The starting design is an antibody Fv, a heavy variable domain (VH) paired with a light one (VL). Its target is a Toprim domain-containing protein from a DPANN group archaeon; Toprim domains are best known from topoisomerases and primases. The structures and the outcomes discussed here all come from computation, and none has been measured at the bench. Residues are numbered sequentially along each chain.

Target sequence: MKTITNDHHHSEIRSLLDKLAQRERSVLIVEGKRDSFALKQLLPGAEIFSLSNQKRSLYESAEHIASNFNEAILMLDADQKGKELSKKMVTYLQSLGVKVSKDGEKLLKLANRRHIQDLRSVVI
Starting design: VH: EVQLVESGAEVKKPGSSVKVSCKASGGTFRKYPLTWVRQAPGQGLEWVGGFRPLNDLTNYAQKFQGRVTITADESTSTAYMELTSLTSEDTAVYYCARIPSFRPGAKNPWGQGTLVTVSS VL: DIQLTQSPSSLSASVGDRVTITCQASQDFDSIFNWYQQKPGKAPNLLIYDADKLKTGVPSRFRGSGSGTDFTFTISSLQPEDIATYYCQQLKKMRLTFGQGTRLEIK

A model of the two together, with the target as the first chain:
Amino acid sequence: MKTITNDHHHSEIRSLLDKLAQRERSVLIVEGKRDSFALKQLLPGAEIFSLSNQKRSLYESAEHIASNFNEAILMLDADQKGKELSKKMVTYLQSLGVKVSKDGEKLLKLANRRHIQDLRSVVI
Amino acid sequence: EVQLVESGAEVKKPGSSVKVSCKASGGTFRKYPLTWVRQAPGQGLEWVGGFRPLNDLTNYAQKFQGRVTITADESTSTAYMELTSLTSEDTAVYYCARIPSFRPGAKNPWGQGTLVTVSS
Amino acid sequence: DIQLTQSPSSLSASVGDRVTITCQASQDFDSIFNWYQQKPGKAPNLLIYDADKLKTGVPSRFRGSGSGTDFTFTISSLQPEDIATYYCQQLKKMRLTFGQGTRLEIK
Repeated sequence: MKTITNDHHHSEIRSLLDKLAQRERSVLIVEGKRDSFALKQLLPGAEIFSLSNQKRSLYESAEHIASNFNEAILMLDADQKGKELSKKMVTYLQSLGVKVSKDGEKLLKLANRRHIQDLRSVVI
Repeated sequence: EVQLVESGAEVKKPGSSVKVSCKASGGTFRKYPLTWVRQAPGQGLEWVGGFRPLNDLTNYAQKFQGRVTITADESTSTAYMELTSLTSEDTAVYYCARIPSFRPGAKNPWGQGTLVTVSS
Repeated sequence: DIQLTQSPSSLSASVGDRVTITCQASQDFDSIFNWYQQKPGKAPNLLIYDADKLKTGVPSRFRGSGSGTDFTFTISSLQPEDIATYYCQQLKKMRLTFGQGTRLEIK
């Protein structure tokens, strides 16, 4: 009987989403507007920061985050570009005293998805 | 427009302690981490420790661990650096500074420095 | 803590010369490397951040490069107002480390 493993993964995904919604002084970091829109539908009360902001360097983005938040949850896509951005953001944010979580990467793995915007297809 | 103003010069005996203050004005105290850097006469810059007001995080250089304490009073927008068990090697100008911002037009304020002289 | 070693400790050069200062870290970490200029009696002033990025308003004759453990600071054409002591500085997890400094003088 194998139904428990599917129910367990779905329940674990929902639990992780709920945990992310409850964190104080935390922000979810996404790459672009589509990711932000999708994630806002799943977590309507969450603070979300999109890296696609024009005229703001990656370091300026990290400074802004560090001025307002104590924890950042990286919700970047699991592709090559997302991994490169994640590495840089980890370095910048930690240097500025922000705790960095990779729960977004964990969420994508649990849902078997490469892109944050695709998470809606997994959650009812 | 943030300004950092430090307390006045001090002369101390070996074995005593000193507490240097750093008052921030013209800005939001909680937004910006502060750091302490010293410079002995004719010598280079040496990091002492830092403080992030948003979560009360302190961090000290290994050389000063156990002798330095950094605290803050948000109601007065003032940070304090206390150094104990002073020796003549602690004679230096002590600067407070904000961790630098790289935004266009951002100021990177340093305090005027506090000379601490430890005479043996 | 990481140790940063600058070379040379001091140098003299003529106006118009290319000046090169190096900074070597004791360990290879992903971190933020900065370069500061300090003139006598003044607090340090940030010139270059994150290895190669020029702070707004800093003249383009100043350049930074490097990665890993080896970082380089260059003044392409030395000017009289560039007399100062130069420091490399590493920032990692809110910890700062400074190089010992390089005193630059005009011949």

In the model, the design sits across two target helices and the loops that follow them. VH covers the end of the first helix and its loop, from E63 to N70. There VH R52 hydrogen-bonds to N70 and to the backbone of A66, F69 and L96, while VH L54 lies over R25, N68, F69 and N70. VL covers the second helix near Y92 and S95, and both chains touch the target's Y59. Each candidate below is compared with the best design so far, which at first is this one.

Q: Any binding penalty from VH S101→N / VL D50→Y / VL M94→T?

A: Yes, a large one is predicted, so the best design so far is still the starting design. S101, in CDR-H3, hydrogen-bonds to the target's E63. D50, in CDR-L2, hydrogen-bonds to Y92, and M94, in CDR-L3, covers L96 and G97 while pairing backbone to backbone with S95. The candidate's pose is too uncertain to show what replaces these contacts. Threonine is smaller than methionine and may cover less of L96, but three swaps came together and the blame can't be divided.

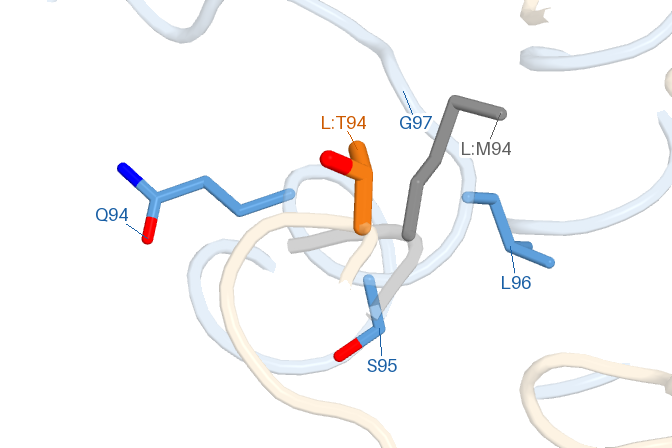
VL M94→T laid onto the earlier design's pose, old side chain gray and new one orange, with the target's Q94, S95, L96 and G97 in blue. Throughout, dashed lines are the polar contacts of just the one model drawn; the text goes by what most predictions agree on, which may be fewer bonds.

Q: Estimate whether VH L54→G / VL D50→Y / VL L91→Y improves, impairs, or maintains binding.

A: It likely impairs binding, and by a wide margin; none of the three swaps is carried forward. L54, in CDR-H2, rests on the target's R25, N68, F69 and N70. D50 holds Y92, and L91, in CDR-L3, meets S95. No reliable pose emerges for the candidate. Glycine has no side chain with which to cover those four residues, which may contribute, though the two tyrosines arrived at the same time.

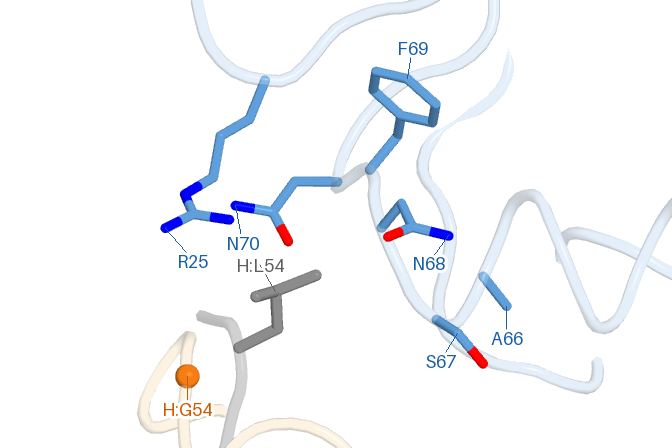
VH L54→G laid onto the earlier design's pose, near the target's R25, A66, S67, N68, F69 and N70.

Q: VL L91→M: keep or toss, binding-wise?

A: Either; predicted binding is about the same, and the starting design stays the reference. L91 touches the target's S95 and hydrogen-bonds to it through its own backbone. M91 does both as well. Methionine is also nonpolar and similar in size, so it probably fills the same role.

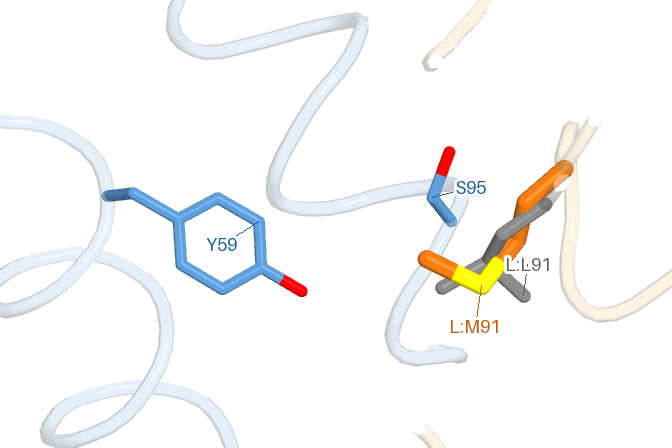
VL L91→M beside the target's Y59 and S95.

Q: Any binding penalty from VH R52→H?

A: Yes, the prediction is a large penalty, and arginine stays. R52, in CDR-H2, reaches several places at once: its side chain hydrogen-bonds to the target's N70 and to the backbone of A66, F69 and L96, and it lies against G97. With H52 the modelled interface is no longer trustworthy, so its new contacts can't be read. Histidine is shorter and has fewer groups for hydrogen bonding, so it probably can't serve all those partners. This swap was made alone, so the predicted loss belongs to it.

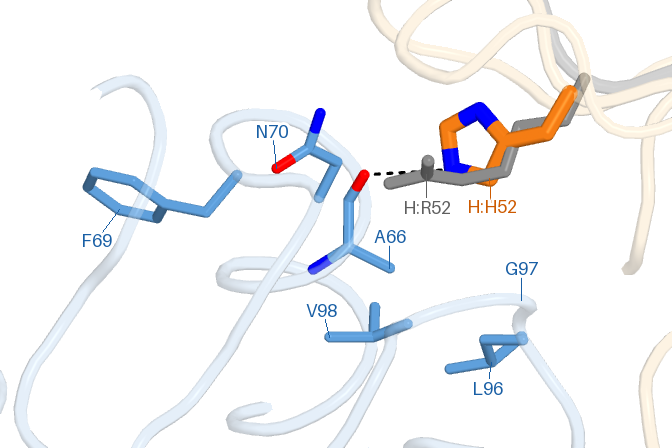
VH R52→H, with the target's A66, F69, N70, L96, G97 and V98 drawn.

Q: Estimate whether VH R103→E improves, impairs, or maintains binding.

A: It likely maintains binding, and the best design so far does not change. R103, in CDR-H3, makes only slight contact with the target's E60 and E63. E103 sits closer against E63 and gains a hydrogen bond to it through its own backbone, but it also brings one negative charge near another. The gain and the repulsion may roughly cancel.

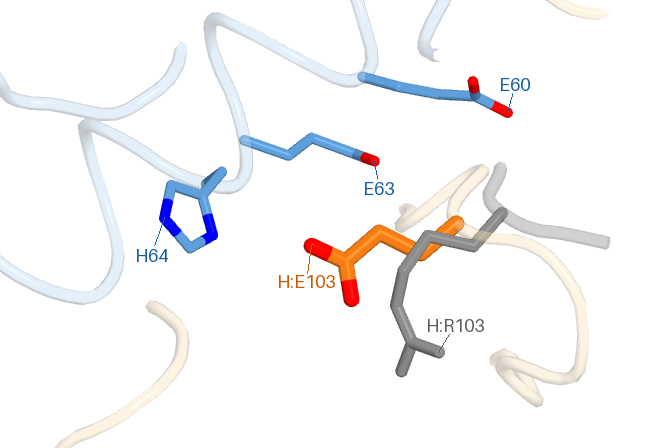
VH R103→E near the target's E60, E63 and H64.

Q: VL D30→S: keep or toss, binding-wise?

A: Either; the predicted difference is negligible, and D30 remains. In the starting design D30, in CDR-L1, just grazes the target's K87 and T91. S30 settles against T91 instead. One small contact at the rim of the interface probably counts for little.

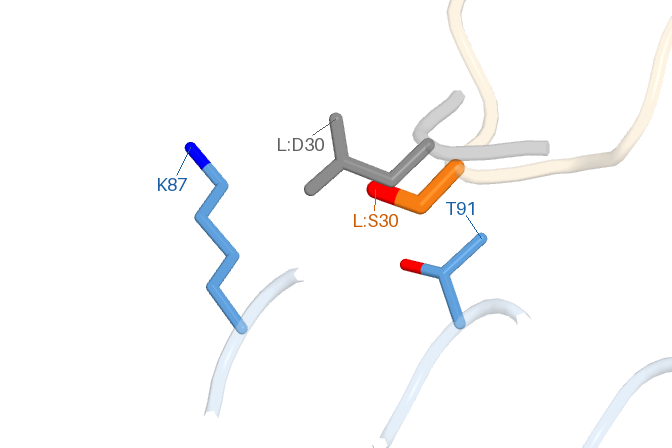
VL D30→S near the target's K87 and T91.

Q: Any binding penalty from VH K31→R / VH L54→F / VH P104→T?

A: Yes, a heavy one by prediction, so all three swaps are dropped. K31, in CDR-H1, only brushes the target's S67 and N68, and P104, in CDR-H3, only brushes E60. L54 is the one with broad contact, over R25, N68, F69 and N70. The model gives no dependable placement for the candidate. Phenylalanine is bulkier and more rigid than leucine and may not fit there, but no single swap is isolated.

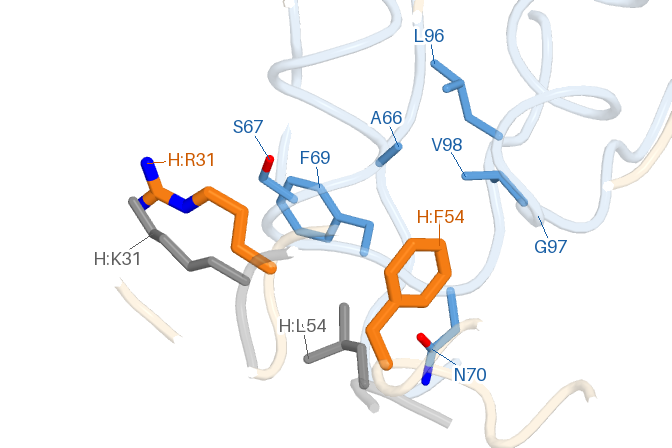
VH L54→F and VH K31→R laid onto the earlier design's pose, with the target's A66, S67, F69, N70, L96, G97 and V98.

Q: Estimate whether VL D30→P improves, impairs, or maintains binding.

A: It likely maintains binding, and the starting design still leads. P30 rests on the target's T91, where D30 had only light contact with T91 and K87. Elsewhere, VL K93 lets go of the target's Q94. Neither change seems to matter much to the prediction, which suggests that both contacts are minor.

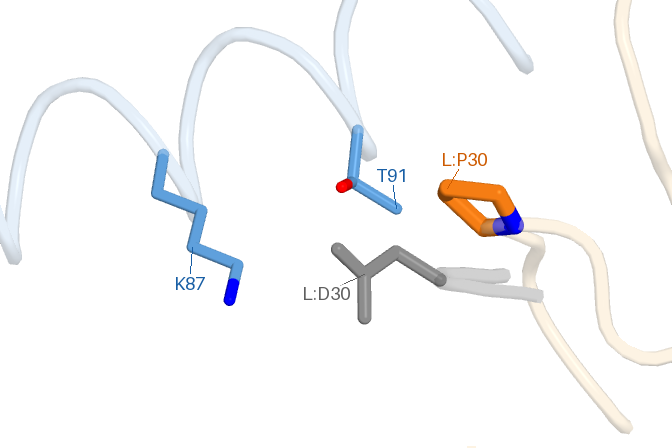
VL D30→P near the target's K87 and T91.

Q: VL L91→T: keep or toss, binding-wise?

A: Either; binding is predicted to be about the same, and leucine stays in the reference design. T91 still touches the target's S95 but loses the backbone hydrogen bond that L91 made to it. Threonine is smaller and more polar, yet a polar neighbor such as S95 probably accepts it well enough.

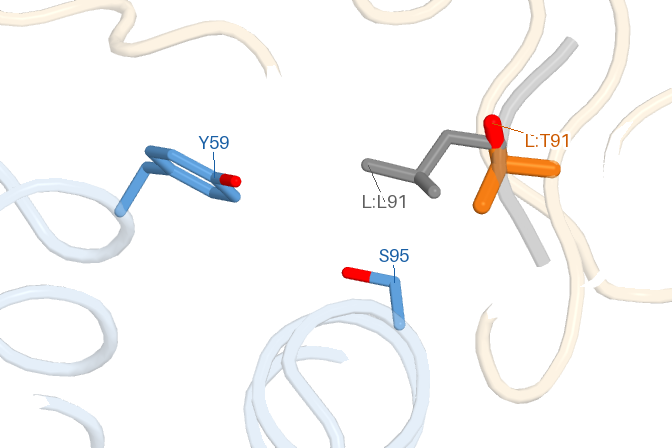
VL L91→T beside the target's Y59 and S95.

Q: Any binding penalty from VL I32→R?

A: Yes, a large predicted one, and isoleucine is kept. I32, in CDR-L1, nestles against the target's Y59, Y92 and S95. For R32 the model finds no pose worth trusting. The likely reason is that a long, charged side chain replaces a compact, greasy one between two aromatic rings. As the only swap, it accounts for the predicted loss.

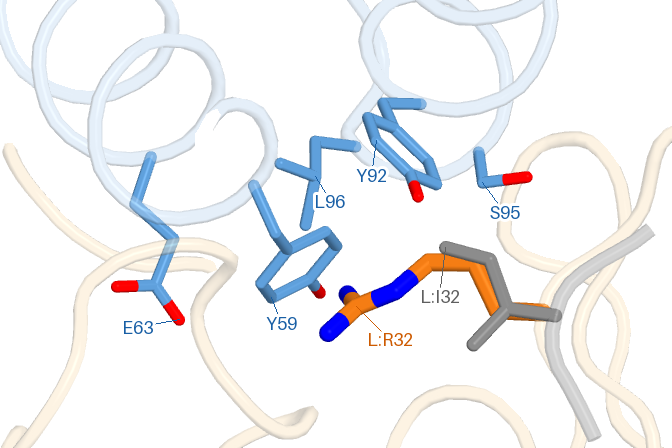
VL I32→R laid onto the earlier design's pose, with the target's Y59, E63, Y92, S95 and L96.

Q: Estimate whether VH R52→N / VL K93→R / VL M94→Q improves, impairs, or maintains binding.

A: It likely impairs binding severely, and the reference design is unchanged. R52 is the residue hydrogen-bonded to the target's N70 and to three backbone positions. K93 touches Q94, and M94 covers L96 and G97. The candidate's own contacts can't be read with any confidence. Asparagine is much shorter than arginine and probably can't span the same partners, but the two VL swaps could share the blame.

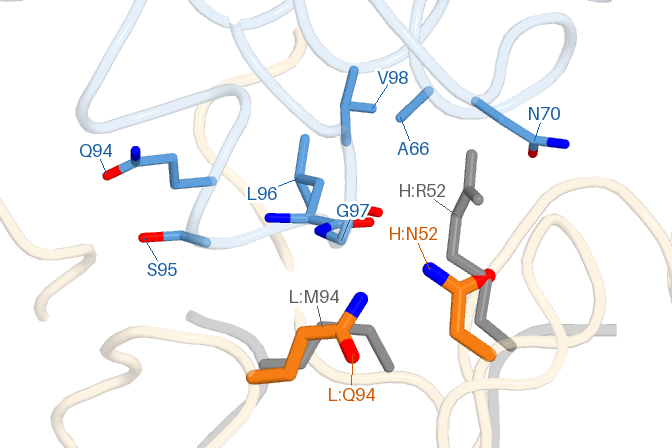
VH R52→N and VL M94→Q laid onto the earlier design's pose, with the target's A66, N70, Q94, S95, L96, G97 and V98.

Q: VH R52→K / VH N55→Y / VH F102→P: keep or toss, binding-wise?

A: Toss; predicted binding is far worse, and the starting design carries on. Besides R52 and its hydrogen bonds, this candidate alters N55, which touches the target's N70, and F102, whose ring lies on Y59. The resulting interface is too uncertain to interpret. Lysine keeps arginine's positive charge but has fewer groups for hydrogen bonding, so charge alone may not be enough at 52. Proline also removes an aromatic ring from beside Y59. The two effects can't be separated here.

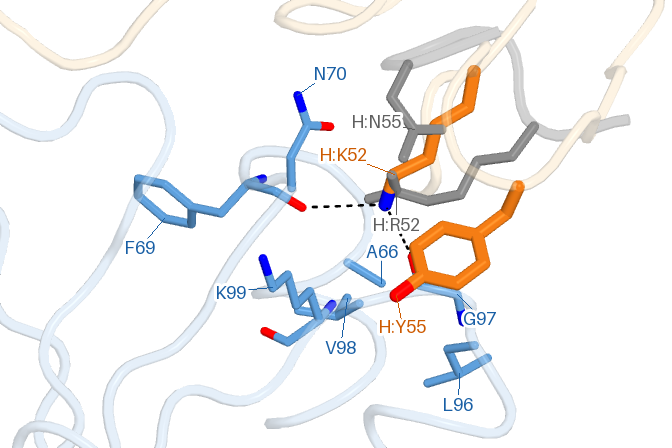
VH R52→K and VH N55→Y, with the target's A66, F69, N70, L96, G97, V98 and K99.

Q: Any binding penalty from VL D30→W?

A: None, and no bonus either, according to the prediction; D30 stays. Large as it is, W30 makes only faint contact with the target's T91. VH P100 gains a backbone hydrogen bond to Y59, without a visible benefit. Size probably brings little at a position with so little target surface in reach.

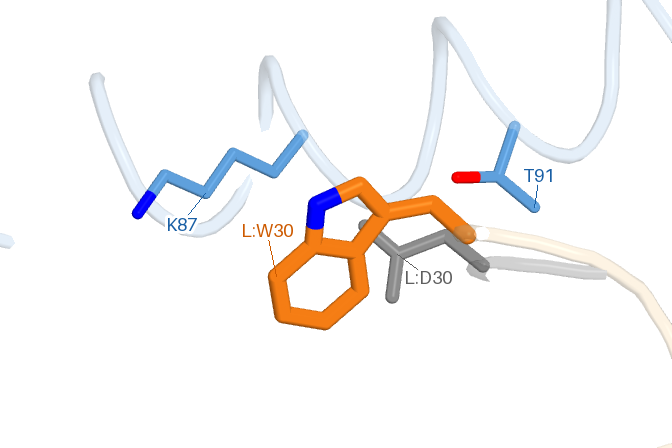
VL D30→W near the target's K87 and T91.

Q: Estimate whether VH L54→K improves, impairs, or maintains binding.

A: It likely improves binding, so K54 is carried forward and this candidate becomes the best design so far. L54 lay on the target's R25, N68, F69 and N70. K54 touches S67 and N68, and its side chain hydrogen-bonds to the backbone of S67, something leucine can't do. That bond may outweigh the cost of a positive charge near R25. Around it, VH Y32 now meets E63 and VH L57 meets G97, while VL I32 loses Y59 and S95 and VL D50 no longer lies against Y92.

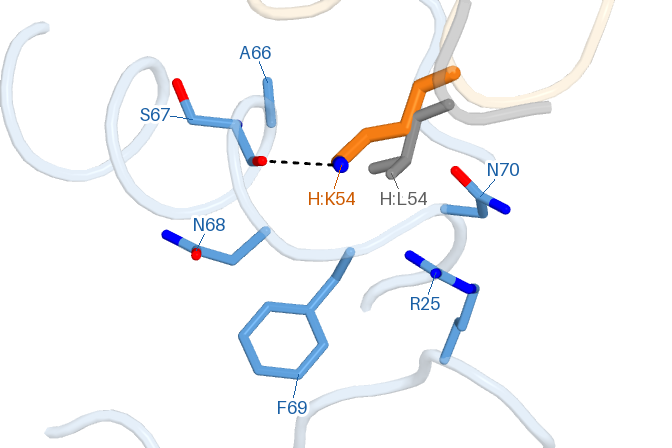
VH L54→K near the target's R25, A66, S67, N68, F69 and N70.

Q: VH Y32→W / VH F102→Y / VL D50→G: keep or toss, binding-wise?

A: Keep; binding is predicted to improve again, and all three swaps join K54 in the best design so far. Y32, in CDR-H1, touched the target's E63; W32 reaches both E63 and L96, as a larger aromatic side chain might. Y102 stays on Y59 and adds a hydrogen bond to E63 through its own backbone. G50 gives up D50's salt bridge with K88 and hydrogen bond to Y92, keeping only a slight touch on Y59. Nearby, K54 now also covers F69, VH I99 meets L96, and VL I32 is back on Y59. The gain belongs to the set, since no swap was tried alone.

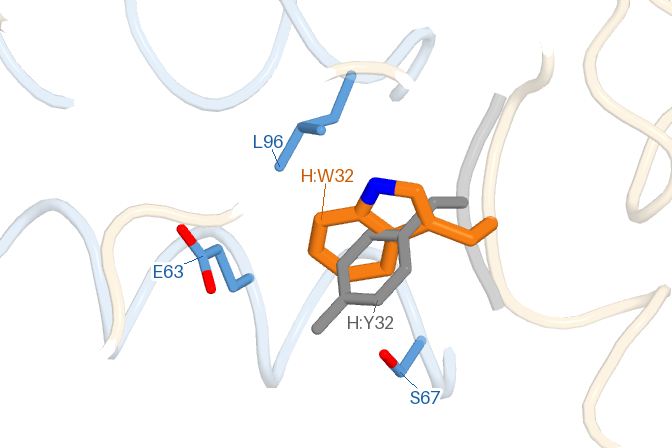
VH Y32→W near the target's E63, S67 and L96.

The best design overall is therefore the starting design with VH Y32→W, VH L54→K, VH F102→Y and VL D50→G, and it is predicted to bind better than the start.

Final design: VH: EVQLVESGAEVKKPGSSVKVSCKASGGTFRKWPLTWVRQAPGQGLEWVGGFRPKNDLTNYAQKFQGRVTITADESTSTAYMELTSLTSEDTAVYYCARIPSYRPGAKNPWGQGTLVTVSS VL: DIQLTQSPSSLSASVGDRVTITCQASQDFDSIFNWYQQKPGKAPNLLIYGADKLKTGVPSRFRGSGSGTDFTFTISSLQPEDIATYYCQQLKKMRLTFGQGTRLEIK

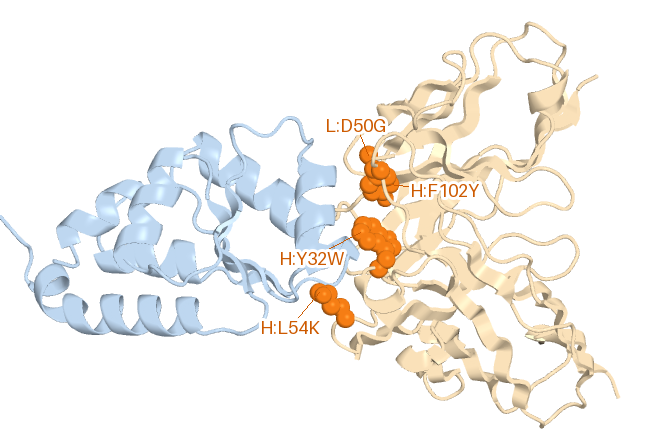
The whole final complex, target pale blue and binder pale orange, with the side chains that differ from the start shown as orange spheres.

What does this target want from a binder? The predictions favor a VH that reaches into the loop after the first helix. At VH 52 they favor arginine, which hydrogen-bonds to N70 and to the backbone of A66, F69 and L96. Histidine alone was costly there, and asparagine and lysine failed in company. At VH 54 a long side chain that can hydrogen-bond to the backbone of S67 looks best, and lysine is the one shown to work alone. Glycine and phenylalanine appeared only in losing sets, so the case against them is weaker.

Around Y59, the predictions favor nonpolar and aromatic neighbors: a compact greasy residue at VL 32, where arginine was costly, and an aromatic one at VH 102. A broad aromatic residue at VH 32, against E63 and L96, is promising but was tested only in company. VL 50 remains open: glycine came with a gain and tyrosine with losses, always alongside other swaps.

Other positions are forgiving. VL 91 takes leucine, methionine or threonine beside S95, VL 30 takes almost anything tried, and VH 103 takes either charge. Effort is better spent on the VH contacts with the loop, and on avoiding a charge at VL 32 or a shorter side chain at VH 52.